# Mutations at a nanobody's interface with diphthamide biosynthesis protein 3

The starting design was a nanobody that sat against diphthamide biosynthesis protein 3 from a flowering plant (Mesangiospermae), using all three CDR loops and part of its framework. All structures and outcomes came from computational prediction, with nothing measured in a laboratory.

Target sequence: MQGNYLASKNLKSARDQMSYDDVEIEDMEWNEKLQAFTYPCPCGDLFQITKKELRLGEEIARCPSCSLYITVIYNTEDFADSNRKNKNIEPPKRQPVAVT

Starting nanobody: QVQLVESGGGLVQPGGSLRLSCAASGFTISSYPMTWVRQAPGKGPEWIAVINKGGRIFRTDSTKGRFTISRDNAKNTLYLQMTSLKPEDTALYYCAKRLRGKGAGFYRGPGTQVTVSS

Co-folded model of the target and the binder:
Amino acid sequence: MQGNYLASKNLKSARDQMSYDDVEIEDMEWNEKLQAFTYPCPCGDLFQITKKELRLGEEIARCPSCSLYITVIYNTEDFADSNRKNKNIEPPKRQPVAVT
Amino acid sequence: QVQLVESGGGLVQPGGSLRLSCAASGFTISSYPMTWVRQAPGKGPEWIAVINKGGRIFRTDSTKGRFTISRDNAKNTLYLQMTSLKPEDTALYYCAKRLRGKGAGFYRGPGTQVTVSS
Repeated sequence: MQGNYLASKNLKSARDQMSYDDVEIEDMEWNEKLQAFTYPCPCGDLFQITKKELRLGEEIARCPSCSLYITVIYNTEDFADSNRKNKNIEPPKRQPVAVT
Repeated sequence: QVQLVESGGGLVQPGGSLRLSCAASGFTISSYPMTWVRQAPGKGPEWIAVINKGGRIFRTDSTKGRFTISRDNAKNTLYLQMTSLKPEDTALYYCAKRLRGKGAGFYRGPGTQVTVSS
């Protein structure tokens, strides 16, 4: 039985197929000095993804000391600049109008 | 309940080969990324090889392709095939599983000693 995949170029990203692990952001530790969520790397350092990166919709946390990286699973609404209920399908690259 | 037990280490001459095993119980190894790590005396731990849930392999450059990770899901066992062994490969070798929860690190087995010496 063949799977339901397409040969087209509408793959979302190859990062999940290449990443060391998928990690829910609730399992990551907030680091105030780095302004980043961190998670232990097998090399002994920490994977990092900054709050700024999360606001931009980034999903990859990289290790600064080795080539491993993880895919971070999170709700993009948790990091939007305003907590407005904008449920449009639009990508997060649009910046909300600044109110504060 | 989670247990990792490594075996297959020993004394081997330079240029030799060994196959290490890591028998897992209390979890399914194909549901987690699994890692072989070594620690030489006086050095910090060094990851050598990873196999992720999907079977994609990552290797450290320091072993120059001489070590190959694999797994047997039916036996719930992880392997490290080591070839062309050198004295600098002397270390305690262990497998590791990611822990869950905030700030969690890794669960590791007790390890198996590999000693490469003439």

Residues were numbered sequentially along each chain, not by an antibody scheme. The binder's Pro33, Val50 and Phe58 gathered around target Tyr20, with Asn52 and Arg56 along the preceding stretch. Its Trp47 and Phe106 covered the patch around target Pro42, while its Arg98 lay against target Tyr39.

## CDR2 and the CDR3 loop

Asn52Trp/Gly103Glu changed an asparagine hydrogen-bonded to the backbone of target Ser19 and a glycine that grazed target Asp27, Glu29 and Pro40. Predicted affinity fell sharply from the start, and no reliable pose emerged. Tryptophan may have been too bulky, or glutamate repelled by the acidic residues.

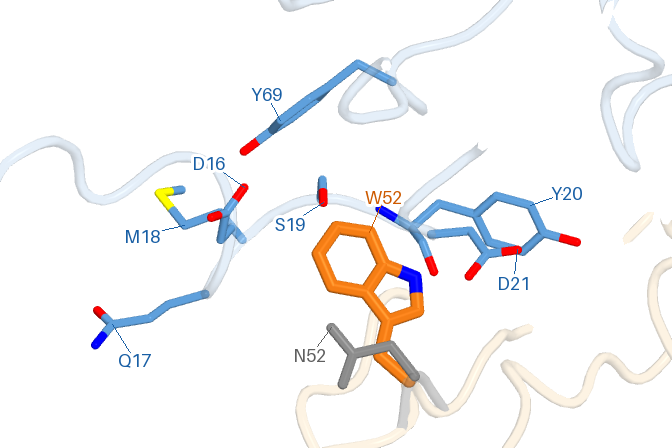
Asn52Trp laid onto the earlier pose near target Ser19 and Tyr20, with the old side chain gray, the new one orange and target residues blue. The close-ups each come from a single predicted structure, whose polar contacts are dashed; only those that persist from model to model count as bonds in the text.

Asn52Gln/Gly101Ala lengthened the same hydrogen-bonding side chain and replaced a glycine that brushed target Asp27. The mutant came out far behind the start in the prediction and could not be placed with confidence. The backbone bond may have required asparagine's exact reach, or the loop glycine's flexibility.

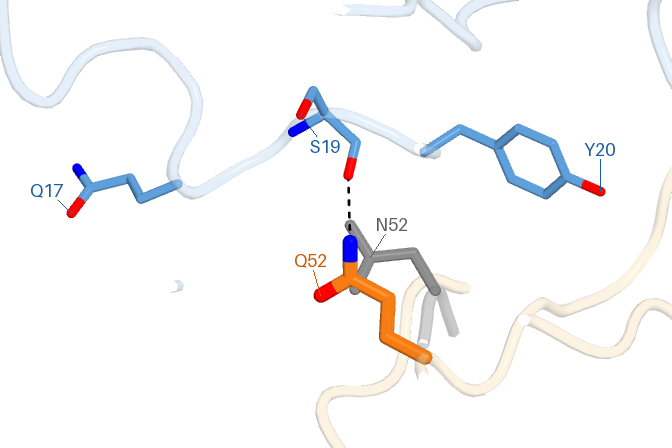
Asn52Gln with target Gln17, Ser19 and Tyr20.

Arg56Tyr/Ala104Lys altered an arginine resting on target Gln17 and Met18 and an alanine at the edge of target Pro40. Predicted affinity was essentially unchanged, so the start remained the running best. Tyrosine kept only the Met18 contact and lysine stayed peripheral, suggesting some tolerance at both positions.

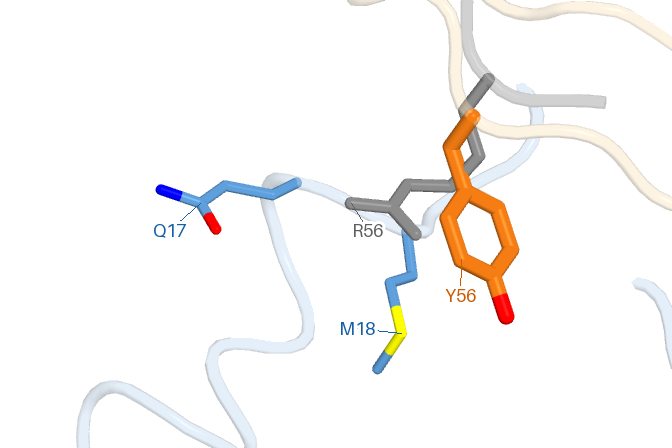
Arg56Tyr with target Gln17 and Met18.

Arg56Leu/Phe58Tyr replaced that arginine together with the phenylalanine spanning target Met18, Ser19, Tyr20 and Leu68. The prediction put it far behind the start, without a dependable pose. An added hydroxyl may have been costly in this largely nonpolar site, though the leucine could also have contributed.

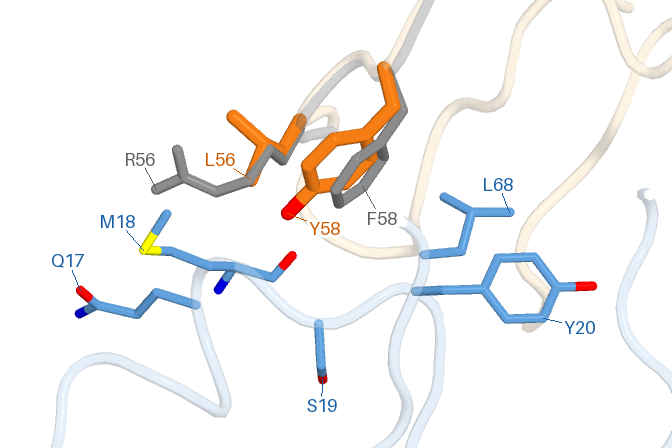
Arg56Leu/Phe58Tyr laid onto the earlier pose, with target Gln17, Met18, Tyr20 and Leu68.

Gly101Arg/Phe106Leu changed the glycine near target Asp27 and the ring covering target Pro40, Cys41 and Pro42. Predicted affinity dropped steeply, leaving the binding mode uncertain. Aromatic rings stack well on proline, so leucine may have been a poor substitute, but its effect was not separated from the arginine's.

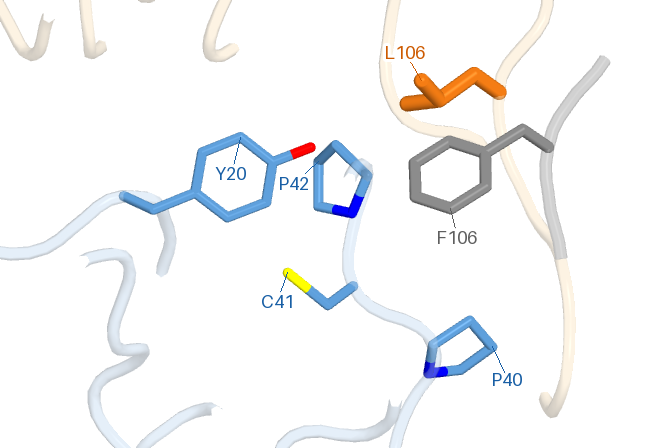
Phe106Leu with target Tyr20, Pro40, Cys41 and Pro42.

Arg56Tyr/Leu99Val exchanged the arginine on target Gln17 and Met18 and shortened a leucine that skimmed target Tyr39. It came out ahead in the prediction and became the running best. Tyr56 rested on target Met18, and Val99 remained marginal. Elsewhere, binder Phe58 reached target Tyr69, Ala104 met target Tyr39, and the Gly101 backbone hydrogen-bonded to Tyr39, while Phe106 lost target Cys41. Since Arg56Tyr had been neutral alongside Ala104Lys, valine may have helped by reshaping CDR3, although neither mutation was tested alone.

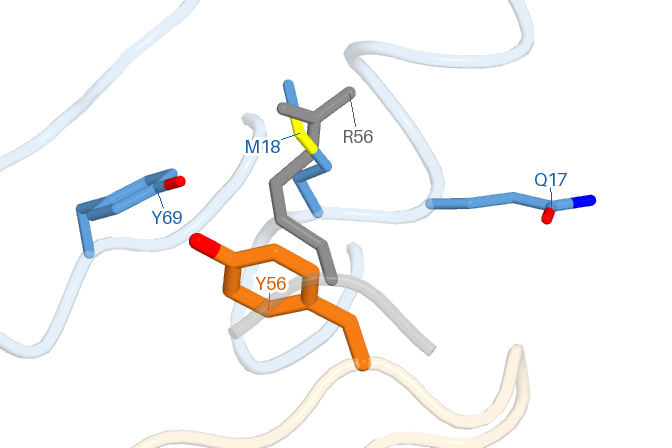
Arg56Tyr with target Gln17, Met18 and Tyr69.

## The surface around target Tyr20 and Tyr39

Arg98Asn/Arg100Asp replaced two arginines that both formed salt bridges with target Asp21 in the running best. Arg98 also contacted target Tyr20 and Tyr39, hydrogen-bonding to the latter. Predicted affinity rose, and both mutations were carried forward. Asn98 lay against both tyrosines and hydrogen-bonded to target Tyr20 and the Pro40 backbone, whereas Asp100 made no lasting contact. Binder Thr35 gained target Pro42 and Phe106 gained target Pro40 and Cys41, while the recently acquired contacts of Phe58, Gly101 and Ala104 disappeared. The short amide plausibly allowed a closer fit to the proline patch that outweighed the salt bridges.

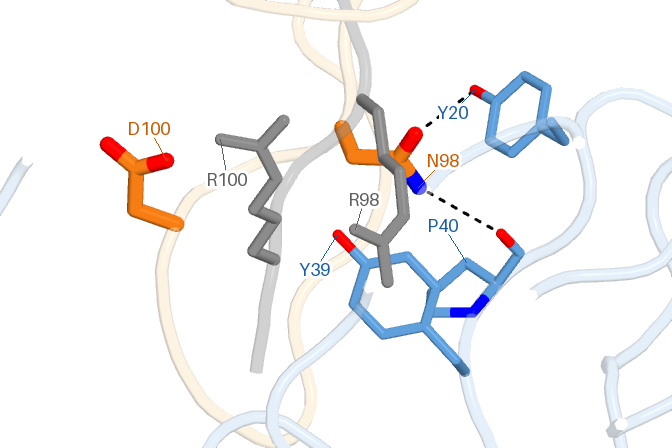
Arg98Asn/Arg100Asp with target Tyr20, Tyr39 and Pro40, the old binder laid onto the new pose.

Pro33Ala/Tyr56Arg changed the proline lying on target Tyr20 and Asp21 and restored arginine beside target Met18. It fell far behind the new running best in the prediction. Ala33 held only Tyr20, and although Arg56 still touched Met18, binder Phe58 no longer did. Given the earlier tolerance at position 56, losing proline's rigid ring seemed the likelier cause.

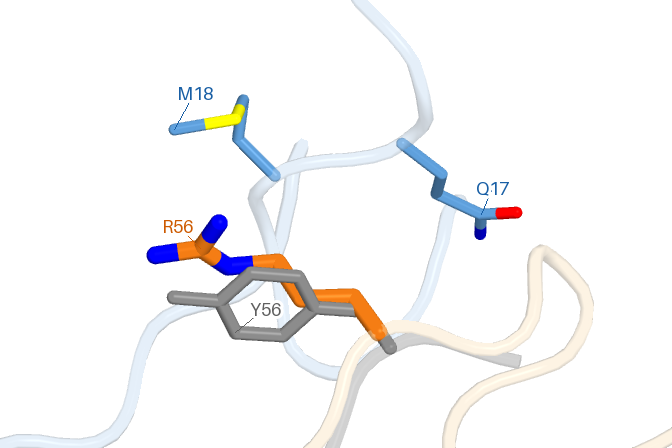
Tyr56Arg with target Gln17 and Met18.

Pro33Val/Asn52Leu replaced the same proline and the asparagine, which now bonded to the backbone of both target Gln17 and Ser19. A large fall in predicted affinity followed, with no trustworthy pose. Leucine's side chain cannot form those bonds, and valine may have fitted poorly against target Tyr20.

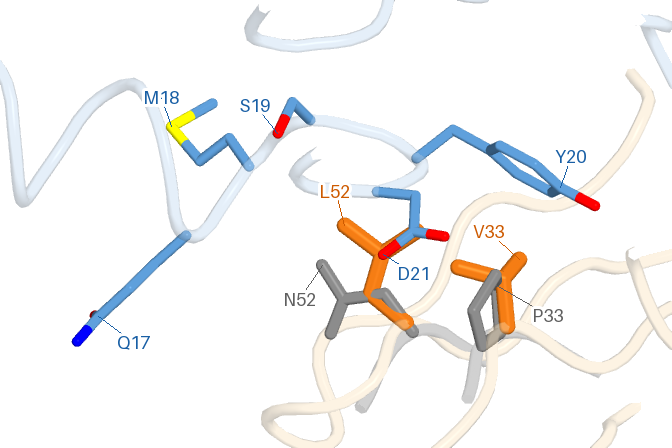
Pro33Val/Asn52Leu laid onto the earlier pose, with target Gln17, Ser19, Tyr20 and Asp21.

Asn98Met/Gly105Met changed the amide linking target Tyr20 and Pro40 and a glycine that brushed Pro40. This mutant came out far behind in the prediction. Met98 leaned on target Tyr39 and Pro40 without hydrogen bonds, Met105 found no stable partner, and binder Lys53 switched its salt bridge from target Asp22 to Asp21. Nonpolar contact apparently did not replace the amide's bonds, though losing glycine may also have strained the loop.

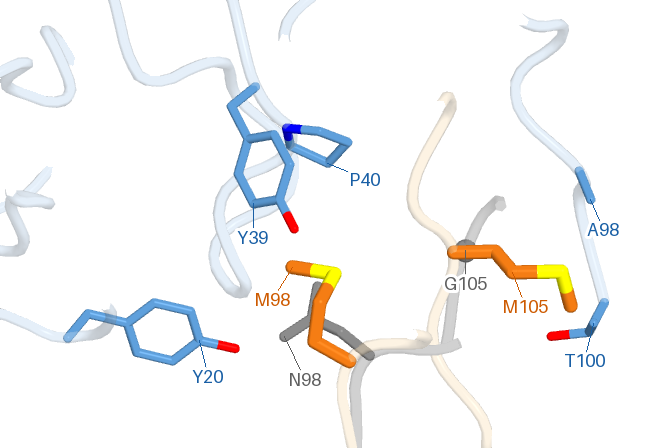
Asn98Met/Gly105Met with target Tyr20, Tyr39 and Pro40, the old binder laid onto the new pose.

Phe58Tyr/Asn98Ile altered two residues that both touched target Tyr20. Predicted affinity fell heavily, and the pose shifted. Tyr58 hydrogen-bonded to the target Met18 backbone but left Ser19, Tyr20 and Leu68. Ile98 contacted target Tyr39 and Pro40, and the Lys53 salt bridge to target Asp22 was lost. The withdrawal of both positions from Tyr20 offered a likely explanation.

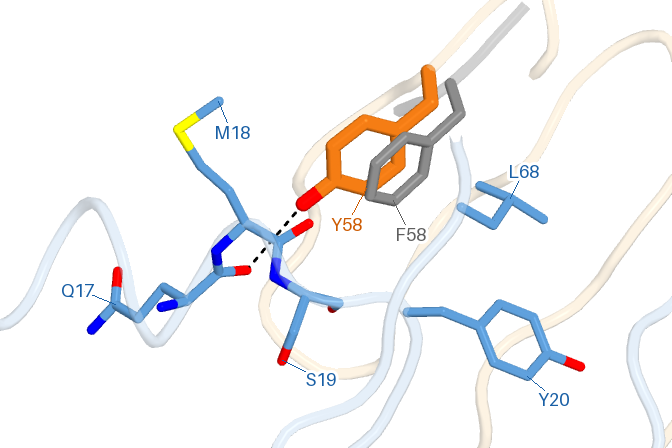
Phe58Tyr with target Met18, Ser19, Tyr20 and Leu68.

Tyr56Gly/Asn98Phe removed the side chain on target Met18 and put a ring in place of the amide bonded to target Tyr20 and Pro40. The prediction placed it far behind, with no settled pose. Lost packing, lost hydrogen bonds and crowding could each have contributed.

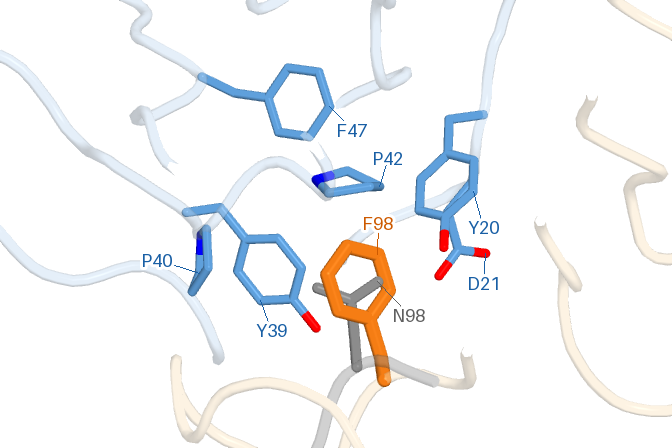
Asn98Phe with target Tyr20, Tyr39, Pro40 and Pro42.

## The Tyr20 patch and the acidic rim

Pro33Arg/Gly105Lys put positive charges in place of the proline on target Tyr20 and Asp21 and the glycine near target Pro40. Predicted affinity fell far below that of the running best, and the binder could not be reliably positioned. Any attraction to Asp21 was perhaps outweighed by arginine's length in a compact site.

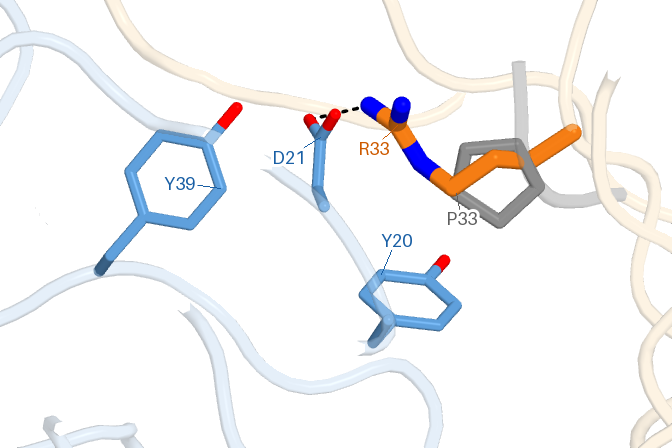
Pro33Arg with target Tyr20, Asp21 and Tyr39.

Val50Thr/Gly103Lys changed a valine against target Tyr20 and a glycine whose backbone now hydrogen-bonded to target Glu29. It came out behind in the prediction. Thr50 kept the Tyr20 contact, but Lys103 had no persistent partner despite the nearby acids. The cost may have come from the lost backbone bond or from a hydroxyl at a nonpolar contact.

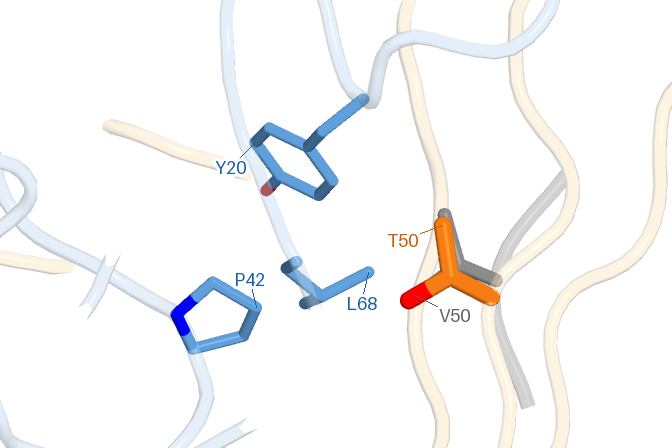
Val50Thr with target Tyr20, Pro42 and Leu68.

Pro33Tyr/Lys102Tyr replaced the proline on target Tyr20 and Asp21 and a lysine lying against target Asp27. Predicted affinity dropped sharply, and no credible pose was found. Tyrosine was possibly too large for the proline's site, and removing a positive charge beside Asp27 may have added to the loss.

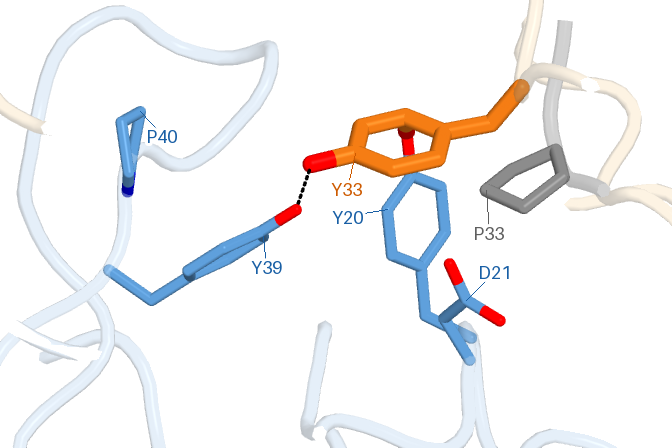
Pro33Tyr with target Tyr20, Asp21, Tyr39 and Pro40.

Asn98Arg/Val99Glu restored arginine in place of the amide bonded to target Tyr20 and Pro40 and changed the valine bordering target Tyr39. The mutant came out behind the running best in the prediction. Arg98 regained the salt bridge to target Asp21 and touched Tyr39 but lacked the amide's hydrogen bonds, while Glu99 stayed peripheral. This fitted a preference for asparagine, although a new negative charge near an acidic surface could also have hurt.

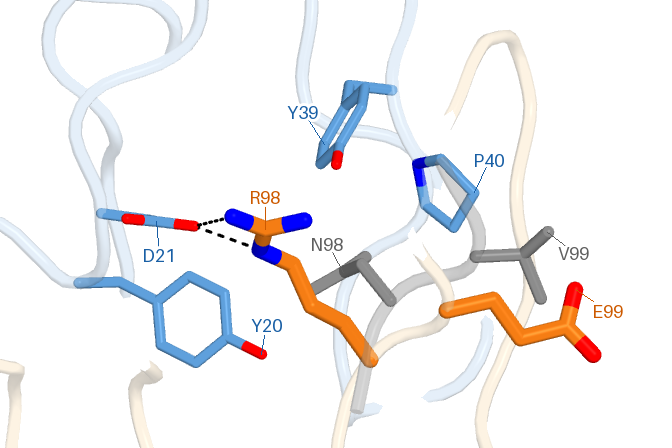
Asn98Arg/Val99Glu with target Tyr20, Asp21, Tyr39 and Pro40.

## The interface as a whole

The best design was Arg56Tyr/Arg98Asn/Leu99Val/Arg100Asp. It came out far ahead of the start in the prediction, with an interface modelled at moderate confidence.

Final nanobody: QVQLVESGGGLVQPGGSLRLSCAASGFTISSYPMTWVRQAPGKGPEWIAVINKGGYIFRTDSTKGRFTISRDNAKNTLYLQMTSLKPEDTALYYCAKNVDGKGAGFYRGPGTQVTVSS

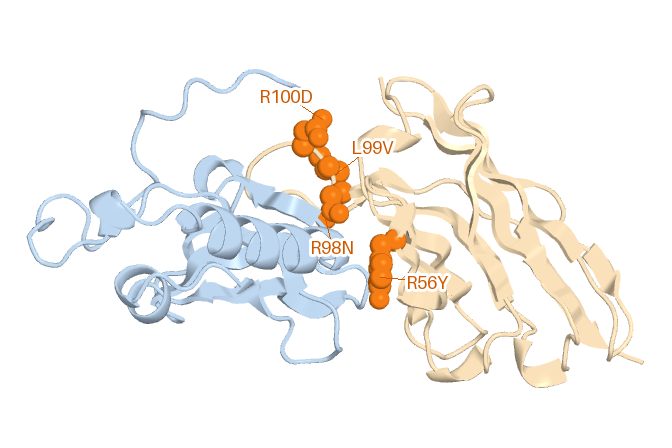
The final complex, with the target pale blue, the binder pale orange and side chains that differ from the start as orange spheres.

Because mutations came in pairs, preferences at single positions remained inferences. The predictions favored a binder that enclosed target Tyr20 with compact, nonpolar Pro33 and Val50 and the plain aromatic ring of Phe58, while Trp47 and Phe106, joined by Thr35, covered the target's Pro42 patch. They also favored short amides at binder positions 52 and 98, each hydrogen-bonding to target backbone. At the rim, tyrosine or arginine at position 56 served against target Met18, and the binder's Lys53, Lys102 and Gly103 backbone met target Asp22, Asp27 and Glu29, respectively. Val99 and Asp100 accompanied gains with little direct contact.

The predictions disfavored mutants that replaced binder Pro33, Asn52 or Phe106, added a hydroxyl at position 50 or 58, made position 98 hydrophobic, or gave side chains to the CDR3 glycines. Overall, they favored close packing and short hydrogen-bonding side chains over salt bridges to target Asp21.